Target, an AlpA family transcriptional regulator from Chromatiaceae: MPTCVLRLRTVLERTGYSRSGLYARIAAGLLPRPIALGARAAAWPEHDIDAVLAAMIRGATDDELRSLVSDIHARRSNFGLGANPRALATTNVSAAQETPARLRTG

Starting design, an 85-residue minibinder: SSLNARIQSLLRRFRRYLASGDEDLLKEILRDLEELARSSSDSEDAYNLRELAKLIQILLKNGSDPDFMRMVREDILDQFEDLLQ

A model of the two together, with the target as the first chain:
């Protein structure tokens, strides 16, 4: 199944949250942050939204949702690298002191 | 047009906040938005103004992820512009 990304309007429609409610839950760690698709374009991977909604339907607690969201974000960093990130060959991430300017709002 | 003028004044102050990082200015904007929402006779305007105020509250409470906060700031700009349409 192809990877799909959802824009803000679609996420609001699927979750039923107001705009401020969605952002408040992201700030609380209860929903995943969007990814940048380029200048002024933010979107959510559909499977990230689906995973959180499924957990909420199962009655997950806020602590369980925070753990799931943390796992979602961590897997984004390793997407396509599997469990062994040695393929990038950088053991000291001095570049991590650079400004993290890759997430632009869209 | 009186509503538009007040929204334009708030937007100018928000742009000054973006340039300066002055959070006292952001608190002033929040108070004025909440007052404007309470005084609005149009229920859609009041709802949209309250939603915008809640986005401002998120900026005031959370500075832990600069990329997320940048997204919130840019969405606030979009919501100000939408109110002026």
């Amino acid at each position: 199944m192809p990877t799909c990304v959802l824009r803000l309007r679609t996420v609001l429609e699927r979750t039923g949250y107001s705009r401020s409610g969605l952002y408040a839950r992201i700030a609380a760690g209860l929903l995943p942050r969007p990814i940048a698709l380029g200048a002024r374009a933010a979107a959510w991977p559909e499977h990230d939204i689906d995973a959180v909604l499924a957990a909420m339907i199962r009655g997950a607690t806020d602590d369980e949702l925070r753990s799931l969201v943390s796992d979602i974000h961590a897997r984004r960093s390793n997407f396509g690298l599997g469990a062994n990130p040695r393929a990038l060959a950088t053991t000291n991430v001095s570049a991590a002191q650079e400004t993290p300017a890759r997430l632009r709002t869209g | 047009s009186s509503l538009n003028a007040r929204i334009q004044s708030l937007l100018r102050r928000f742009r000054r906040y973006l340039a300066s990082g002055d959070e006292d200015l952001l608190k002033e904007i929040l108070r004025d938005l909440e007052e404007l929402a309470r005084s609005s006779s149009d229920s859609e305007d009041a709802y949209n103004l309250r939603e915008l105020a809640k986005l401002i509250q998120i900026l005031l409470k959370n500075g832990s992820d600069p990329d997320f906060m940048r997204m919130v700031r840019e969405d606030i700009l979009d919501q100000f512009e939408d109110l002026l349409q």

The site centers on a target helix bearing R19, S20, Y23, A24, I26 and A27, with S18 just before it. Alongside lie the target's loops and strands from R33 to A42. The binder meets this surface with helices 3 and 4 and the loop between them.

All structures and outcomes here are computed, with designs compared by scoring their interfaces, and none is measured. Each step mutates the reference, meaning the best design so far.

## Step 1: L55M

Q: Binder L55, in helix 3, rests against target S20 and Y23. What does L55M do?

A: Predicted binding is stronger, and the variant becomes the reference. M55 keeps both contacts and also reaches target R19, while binder E51 gains a hydrogen bond to the R19 backbone. The longer, flexible methionine may follow the helix surface better than branched leucine.

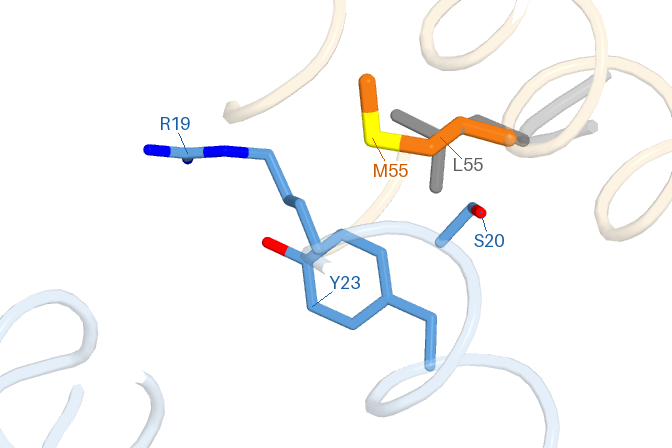
L55M with target R19, S20 and Y23, showing the old side chain in gray, the new one in orange and target residues in blue. Only one of the repeated predictions is pictured each time, with dashes for its possible hydrogen bonds; a bond that most other predictions lack is treated as absent in the text.

## Step 2: E51L and D65E

Q: Binder E51, in helix 3, hydrogen-bonds to target S18 and S20 and the backbone of R19 and S20. Binder loop residue D65 forms a salt bridge with target R33. How do E51L and D65E fare together?

A: Predicted affinity falls sharply, so the reference stays. No reliable bound arrangement emerges. Leucine cannot make glutamate's hydrogen bonds, a plausible cause, although this step cannot separate the two mutations.

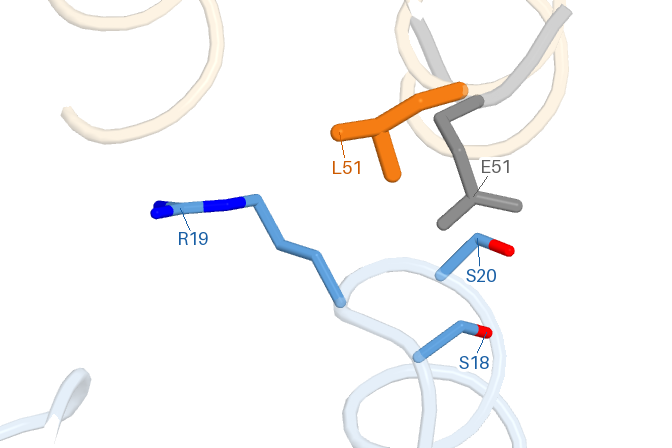
E51L, laid onto the earlier design's pose, with target S18, R19 and S20.

## Step 3: F68Y and D75R

Q: In binder helix 4, F68 touches target Y23, I26, A27 and R33, while D75 pairs with target R19 and hydrogen-bonds to Y23. What follows from F68Y with D75R?

A: The variant is expected to be a much weaker binder and is dropped. Its placement on the target is uncertain. Arginine may repel target R19, or the added hydroxyl may suit a largely nonpolar patch poorly.

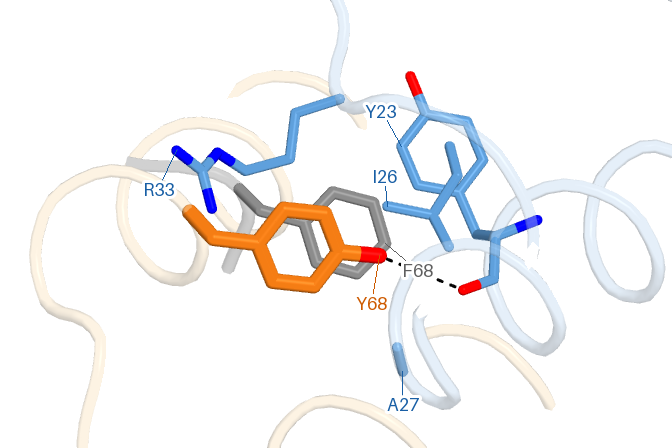
F68Y with target Y23, I26, A27 and R33.

## Step 4: I58H and M71R

Q: Binder I58, in helix 3, lies against target Y23 and A24. Binder M71, in helix 4, touches target Y23, P34, A42 and W44. What happens with I58H and M71R?

A: The pair is far inferior by the score and is not kept. H58 retains its neighbors and hydrogen-bonds to the target Y23 backbone, while R71 meets target P34, A36 and A42. Burying polar groups at these nonpolar contacts probably costs more than the new bond returns, but either mutation could be responsible.

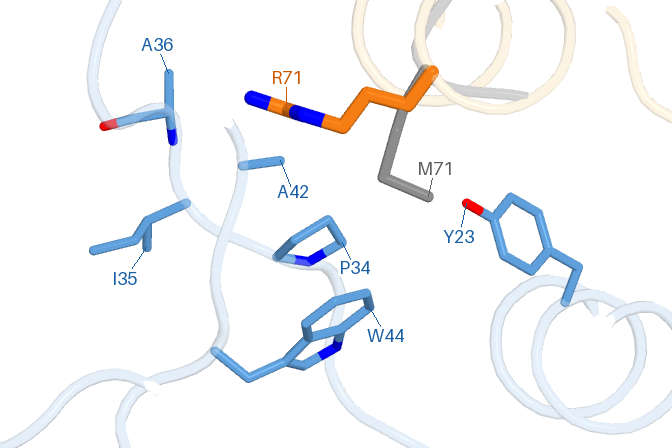
M71R with target Y23, P34, I35, A36, A42 and W44.

## Step 5: E51L

Q: Binder E51 hydrogen-bonds to target S18, R19 and S20. What does E51L do alone?

A: Predicted binding is much weaker, and E51 stays. Again the binder has no dependable placement, so E51L suffices for a loss like that in step 2. A carboxylate suits the exposed backbone NH groups at the start of a helix, and leucine likely removes that anchor.

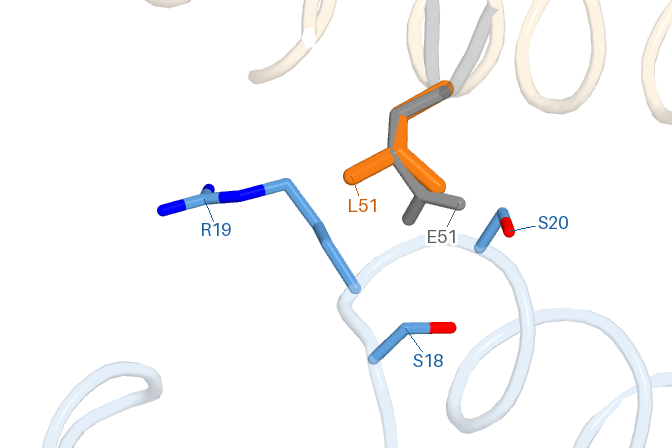
E51L alone, superimposed on the earlier design's pose, with target S18, R19 and S20.

## Step 6: V72Y and D75E

Q: Binder V72 and D75, in helix 4, both touch target Y23, and D75 also pairs with target R19. How do V72Y and D75E compare with the reference?

A: The variant is predicted to bind more weakly and is set aside. Both new residues touch target Y23, but E75 lacks the hydrogen bond to it and the salt bridge to R19, which binder D82 now makes. Binder D65 also loses target R33. The two larger side chains may shift the binder's seating.

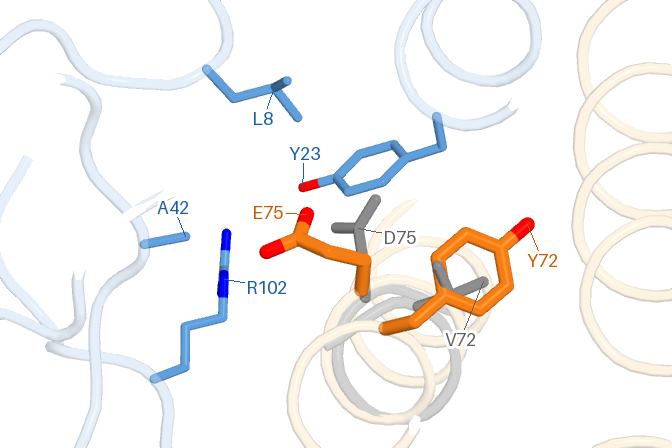
D75E and V72Y, with the old binder laid onto the new pose, beside target L8, Y23, A42 and R102.

## Step 7: M55A and S64G

Q: Binder M55 covers target R19, S20 and Y23, while binder loop residue S64 only grazes target A27. What comes of M55A with S64G?

A: Predicted affinity falls steeply, leaving the reference in place. Neither new residue holds a lasting contact with the target, and binder I58 loses target A24. Alanine probably leaves a gap where methionine sat, though a looser loop from glycine could contribute.

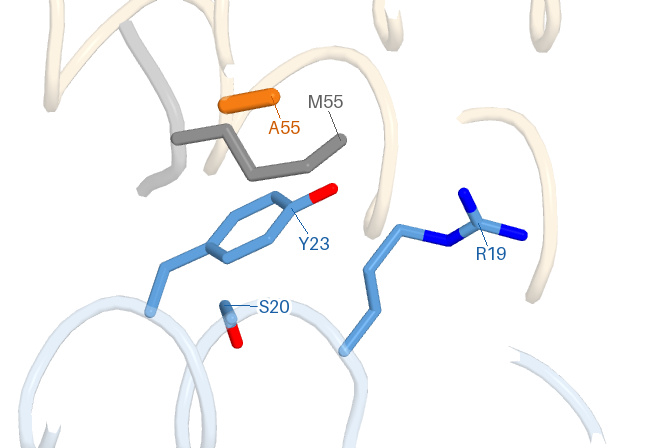
M55A with target R19, S20 and Y23.

## Step 8: E74R

Q: Binder E74, in helix 4, brushes target R40. What does the charge reversal E74R do?

A: It is inferior by the score and is discarded. R74 only skims target A39 and R40, and binder M55, D65 and M71 each lose some packing. A positive charge beside the target's R40 is likely unfavorable.

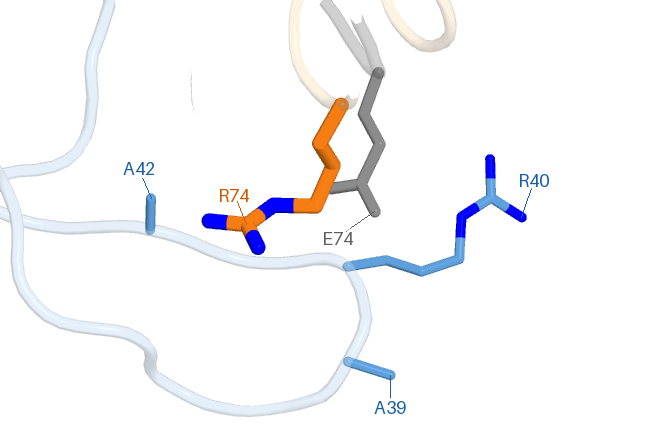
E74R with target A39, R40 and A42.

## Step 9: S39A and M71Y

Q: Binder S39, in helix 2, has no persistent target contact. Binder M71 touches target Y23, P34, A42 and W44. What is the effect of S39A with M71Y?

A: The variant is predicted to bind more tightly, and both mutations enter the reference. Y71 lies across target P34, I35, A36 and A42 and hydrogen-bonds to the A36 backbone. Binder E81 and D82 gain salt bridges to target R40 and R19, respectively, although binder M55 loses R19 and binder D75 loses its hydrogen bond to target Y23. The ring is the likelier cause, since binder A39 stays off the interface, but neither mutation is tested alone.

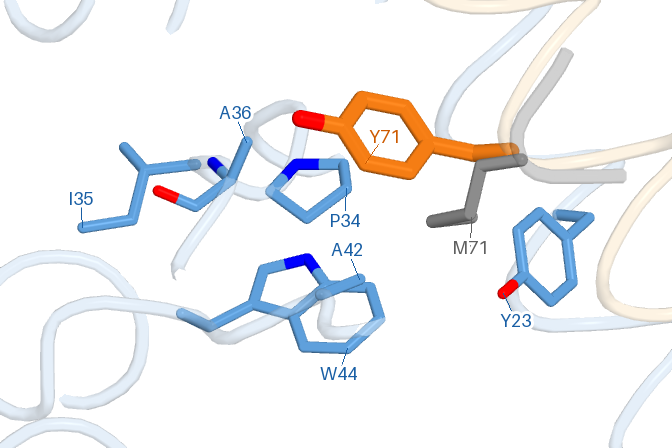
M71Y with target Y23, P34, I35, A36, A42 and W44.

## Step 10: K54E

Q: Binder K54, in helix 3, leans on target S20. How does K54E fare?

A: Predicted affinity is about the same, and the reference keeps K54. E54 touches target S20 too, suggesting that this contact depends little on charge.

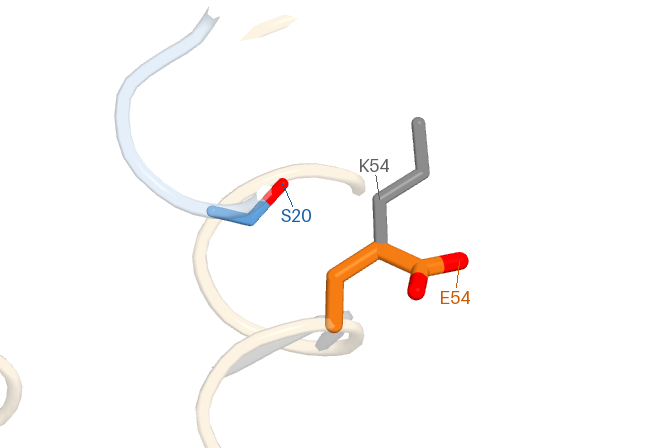
K54E, with the old binder laid onto the new pose, beside target S20.

## Step 11: I58F

Q: Binder I58 sits against target Y23 and A24. What happens with the aromatic replacement I58F?

A: Predicted binding is far weaker, so I58 remains. F58 touches target Y23 and A27 but not A24. Binder F68 loses A27, and binder E51 loses its bond to the target R19 backbone. The ring seems too bulky for this spot and may displace its neighbors.

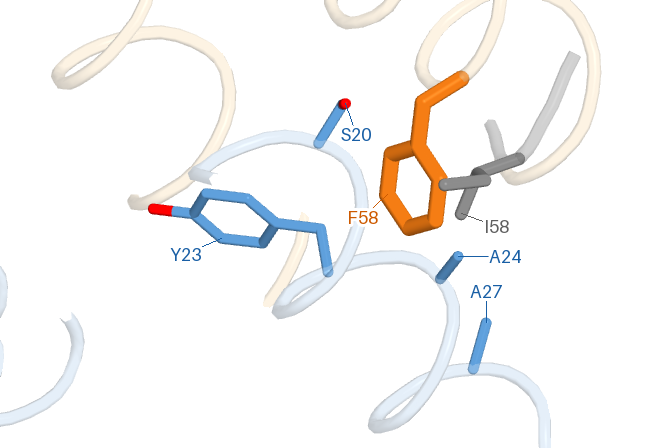
I58F with target S20, Y23, A24 and A27.

## Step 12: N62K and V72D

Q: Binder loop residue N62 lightly touches target A27, and binder V72 now only grazes target Y23. What do N62K and V72D do?

A: This design is expected to be a far weaker binder and is not carried forward. The prediction settles on no trustworthy complex. Aspartate may be costly to bury beside target Y23, but no contacts are available to distinguish that from an effect of the lysine.

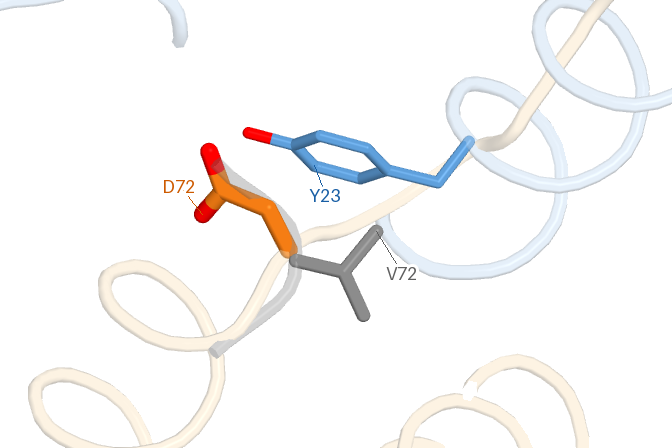
V72D, laid onto the earlier design's pose, with target Y23.

## Step 13: D75M

Q: Binder D75 forms a salt bridge with target R19 and touches Y23. What results from the uncharged replacement D75M?

A: The two designs are about level by the score, and D75 is retained. M75 nestles against target L8, R19 and Y23, and binder E74 gains a hydrogen bond to the target R40 backbone. These gains may offset the lost salt bridge.

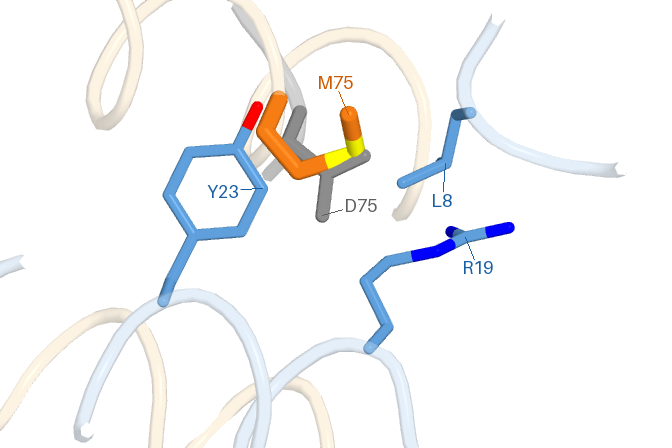
D75M with target L8, R19 and Y23.

## Step 14: E51Q and D75I

Q: Binder E51 hydrogen-bonds to target S20 and the backbone of R19 and S20, while binder D75 engages target R19 and Y23. How does E51Q with D75I turn out?

A: Predicted affinity falls a long way, and the reference holds. Q51 bonds to the target S20 side chain but loses the backbone bonds. I75 touches target R19 and Y23, while binder D78 and E81 lose their salt bridges to target R40. A neutral amide probably anchors the helix start poorly, though the branched isoleucine may also matter.

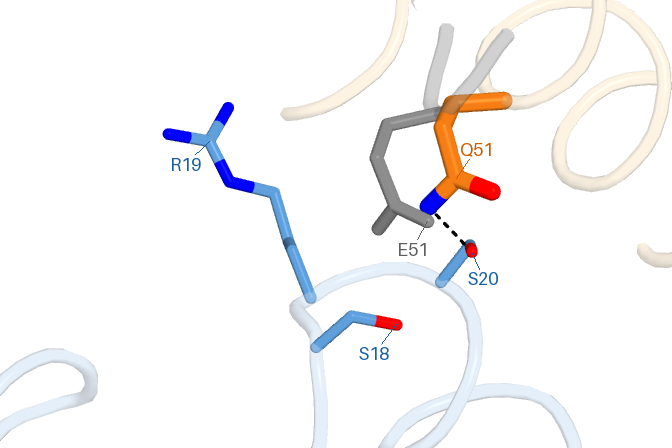
E51Q with target S18, R19 and S20.

## Step 15: E51N and K54S

Q: Binder E51 bonds to target R19 and S20, and binder K54 rests on S20. What follows from E51N and K54S?

A: The variant is predicted to bind much more weakly and is dropped. N51 still bonds to target S20, side chain and backbone, but not to R19, and S54 scarcely reaches S20. Lost charge and reach at position 51 would fit the earlier results, although K54S may share the responsibility.

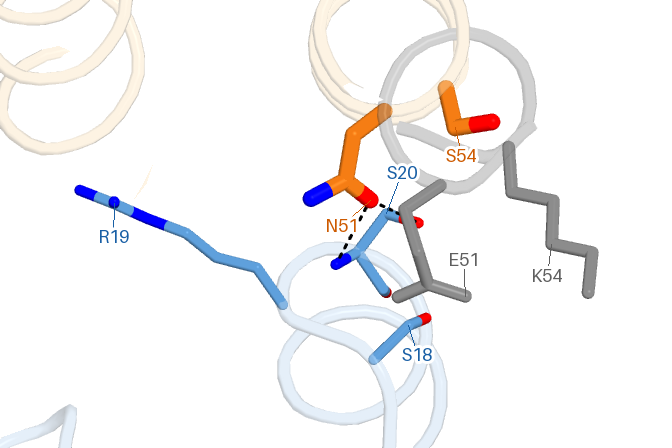
E51N and K54S with target S18, R19 and S20.

## Step 16: D75Y

Q: Binder D75 pairs with target R19 and lies against Y23. What does D75Y do?

A: It is far inferior by the score, so the reference is unchanged. Y75 touches target L8 and R19 and hydrogen-bonds to R19, but leaves Y23. Salt bridges from binder D78, E81 and D82 disappear. Unlike flexible methionine, the rigid ring may push this end of helix 4 away.

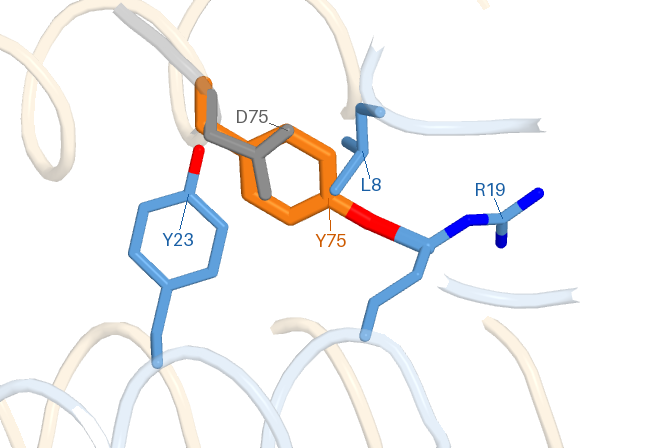
D75Y with target L8, R19 and Y23.

## Step 17: D75W

Q: With binder D75 still against target R19 and Y23, how does D75W fare?

A: Predicted binding is much weaker, and the mutation is discarded. No convincing bound pose is found, so contacts cannot explain the loss. Taken with D75Y, it suggests too little room for a large ring.

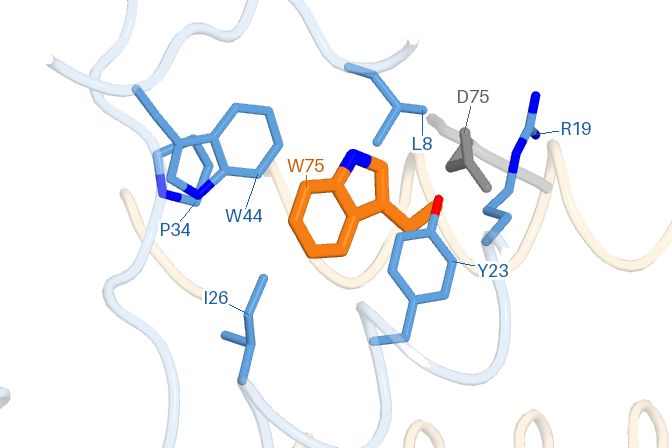
D75W with target L8, R19, Y23, I26, P34 and W44.

## Step 18: E74Q

Q: Binder E74 now rests against target R40. What is the effect of removing its charge with E74Q?

A: Predicted affinity is essentially unchanged, and E74 stays. Q74 makes only glancing contact with target R40, and binder D78 and E81 lose their salt bridges to it. Those bridges apparently add little, and a neutral residue seems acceptable here where a positive one is not.

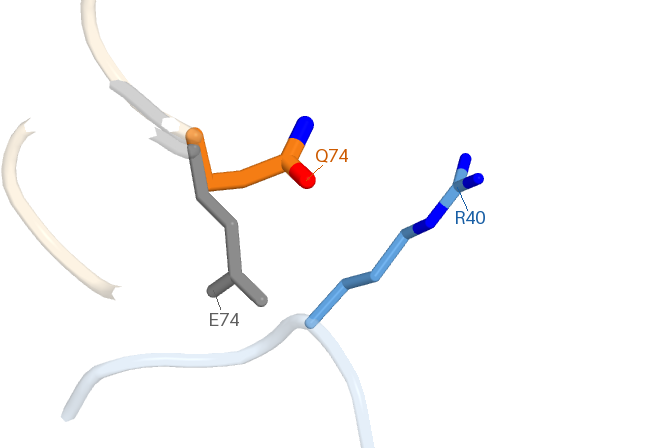
E74Q with target R40.

## Step 19: Y71F

Q: Binder Y71 covers target P34, I35, A36 and A42 and hydrogen-bonds to the A36 backbone. What happens when Y71F removes its hydroxyl?

A: Predicted affinity rises, and the variant becomes the reference. F71 keeps the same packing without the hydrogen bond, and binder E74 gains one to the target R40 backbone. The ring appears to be what matters, and the hydroxyl's bond may not repay the cost of taking it out of water.

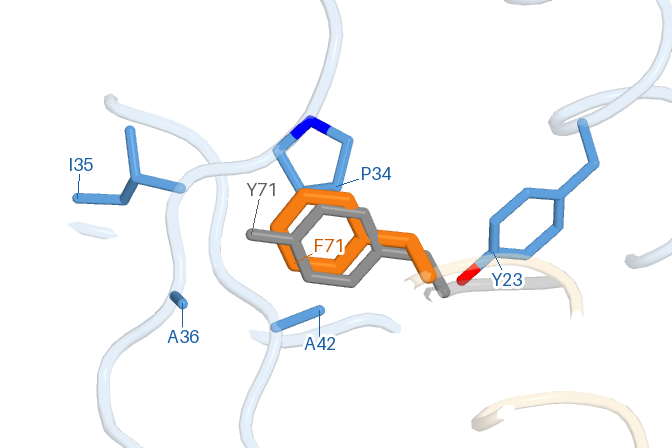
Y71F with target Y23, P34, I35, A36 and A42.

## The final design

The best design carries S39A, L55M and M71F relative to the start and is expected to be a far stronger binder. Its interface is predicted with confidence.

Final sequence: SSLNARIQSLLRRFRRYLASGDEDLLKEILRDLEELARASSDSEDAYNLRELAKMIQILLKNGSDPDFMRFVREDILDQFEDLLQ

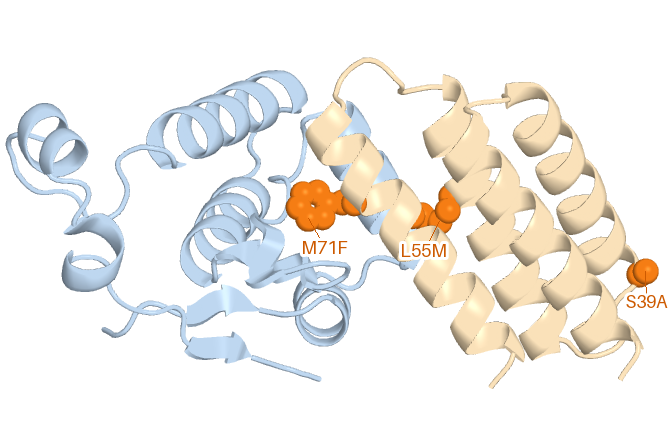
The whole final complex, with the target pale blue, the binder pale orange and side chains that differ from the start as orange spheres.

## What this target wants

The predictions favor glutamate at binder position 51, bonding to the start of the target helix at R19 and S20. Leucine alone causes a large predicted loss, and variants containing glutamine or asparagine also fare badly, though each carries a second mutation.

They also favor a closely fitted nonpolar center. Binder M55, I58 and F68 surround target Y23, and F71 lies over target P34, I35, A36 and A42. Methionine outranks leucine at 55, isoleucine outranks phenylalanine at 58, and phenylalanine outranks tyrosine at 71.

Around this center, acidic binder residues face target R19, R33 and R40, although some of their salt bridges appear dispensable. Binder position 75 accepts aspartate or methionine, 74 accepts glutamate or glutamine, and 54 accepts lysine or glutamate.

The predictions disfavor large rings at binder positions 58 and 75 and arginine at 74. On the less certain evidence of paired mutations, they also argue against alanine at 55, histidine at 58, tyrosine at 68, arginine at 71 or 75, and aspartate at 72.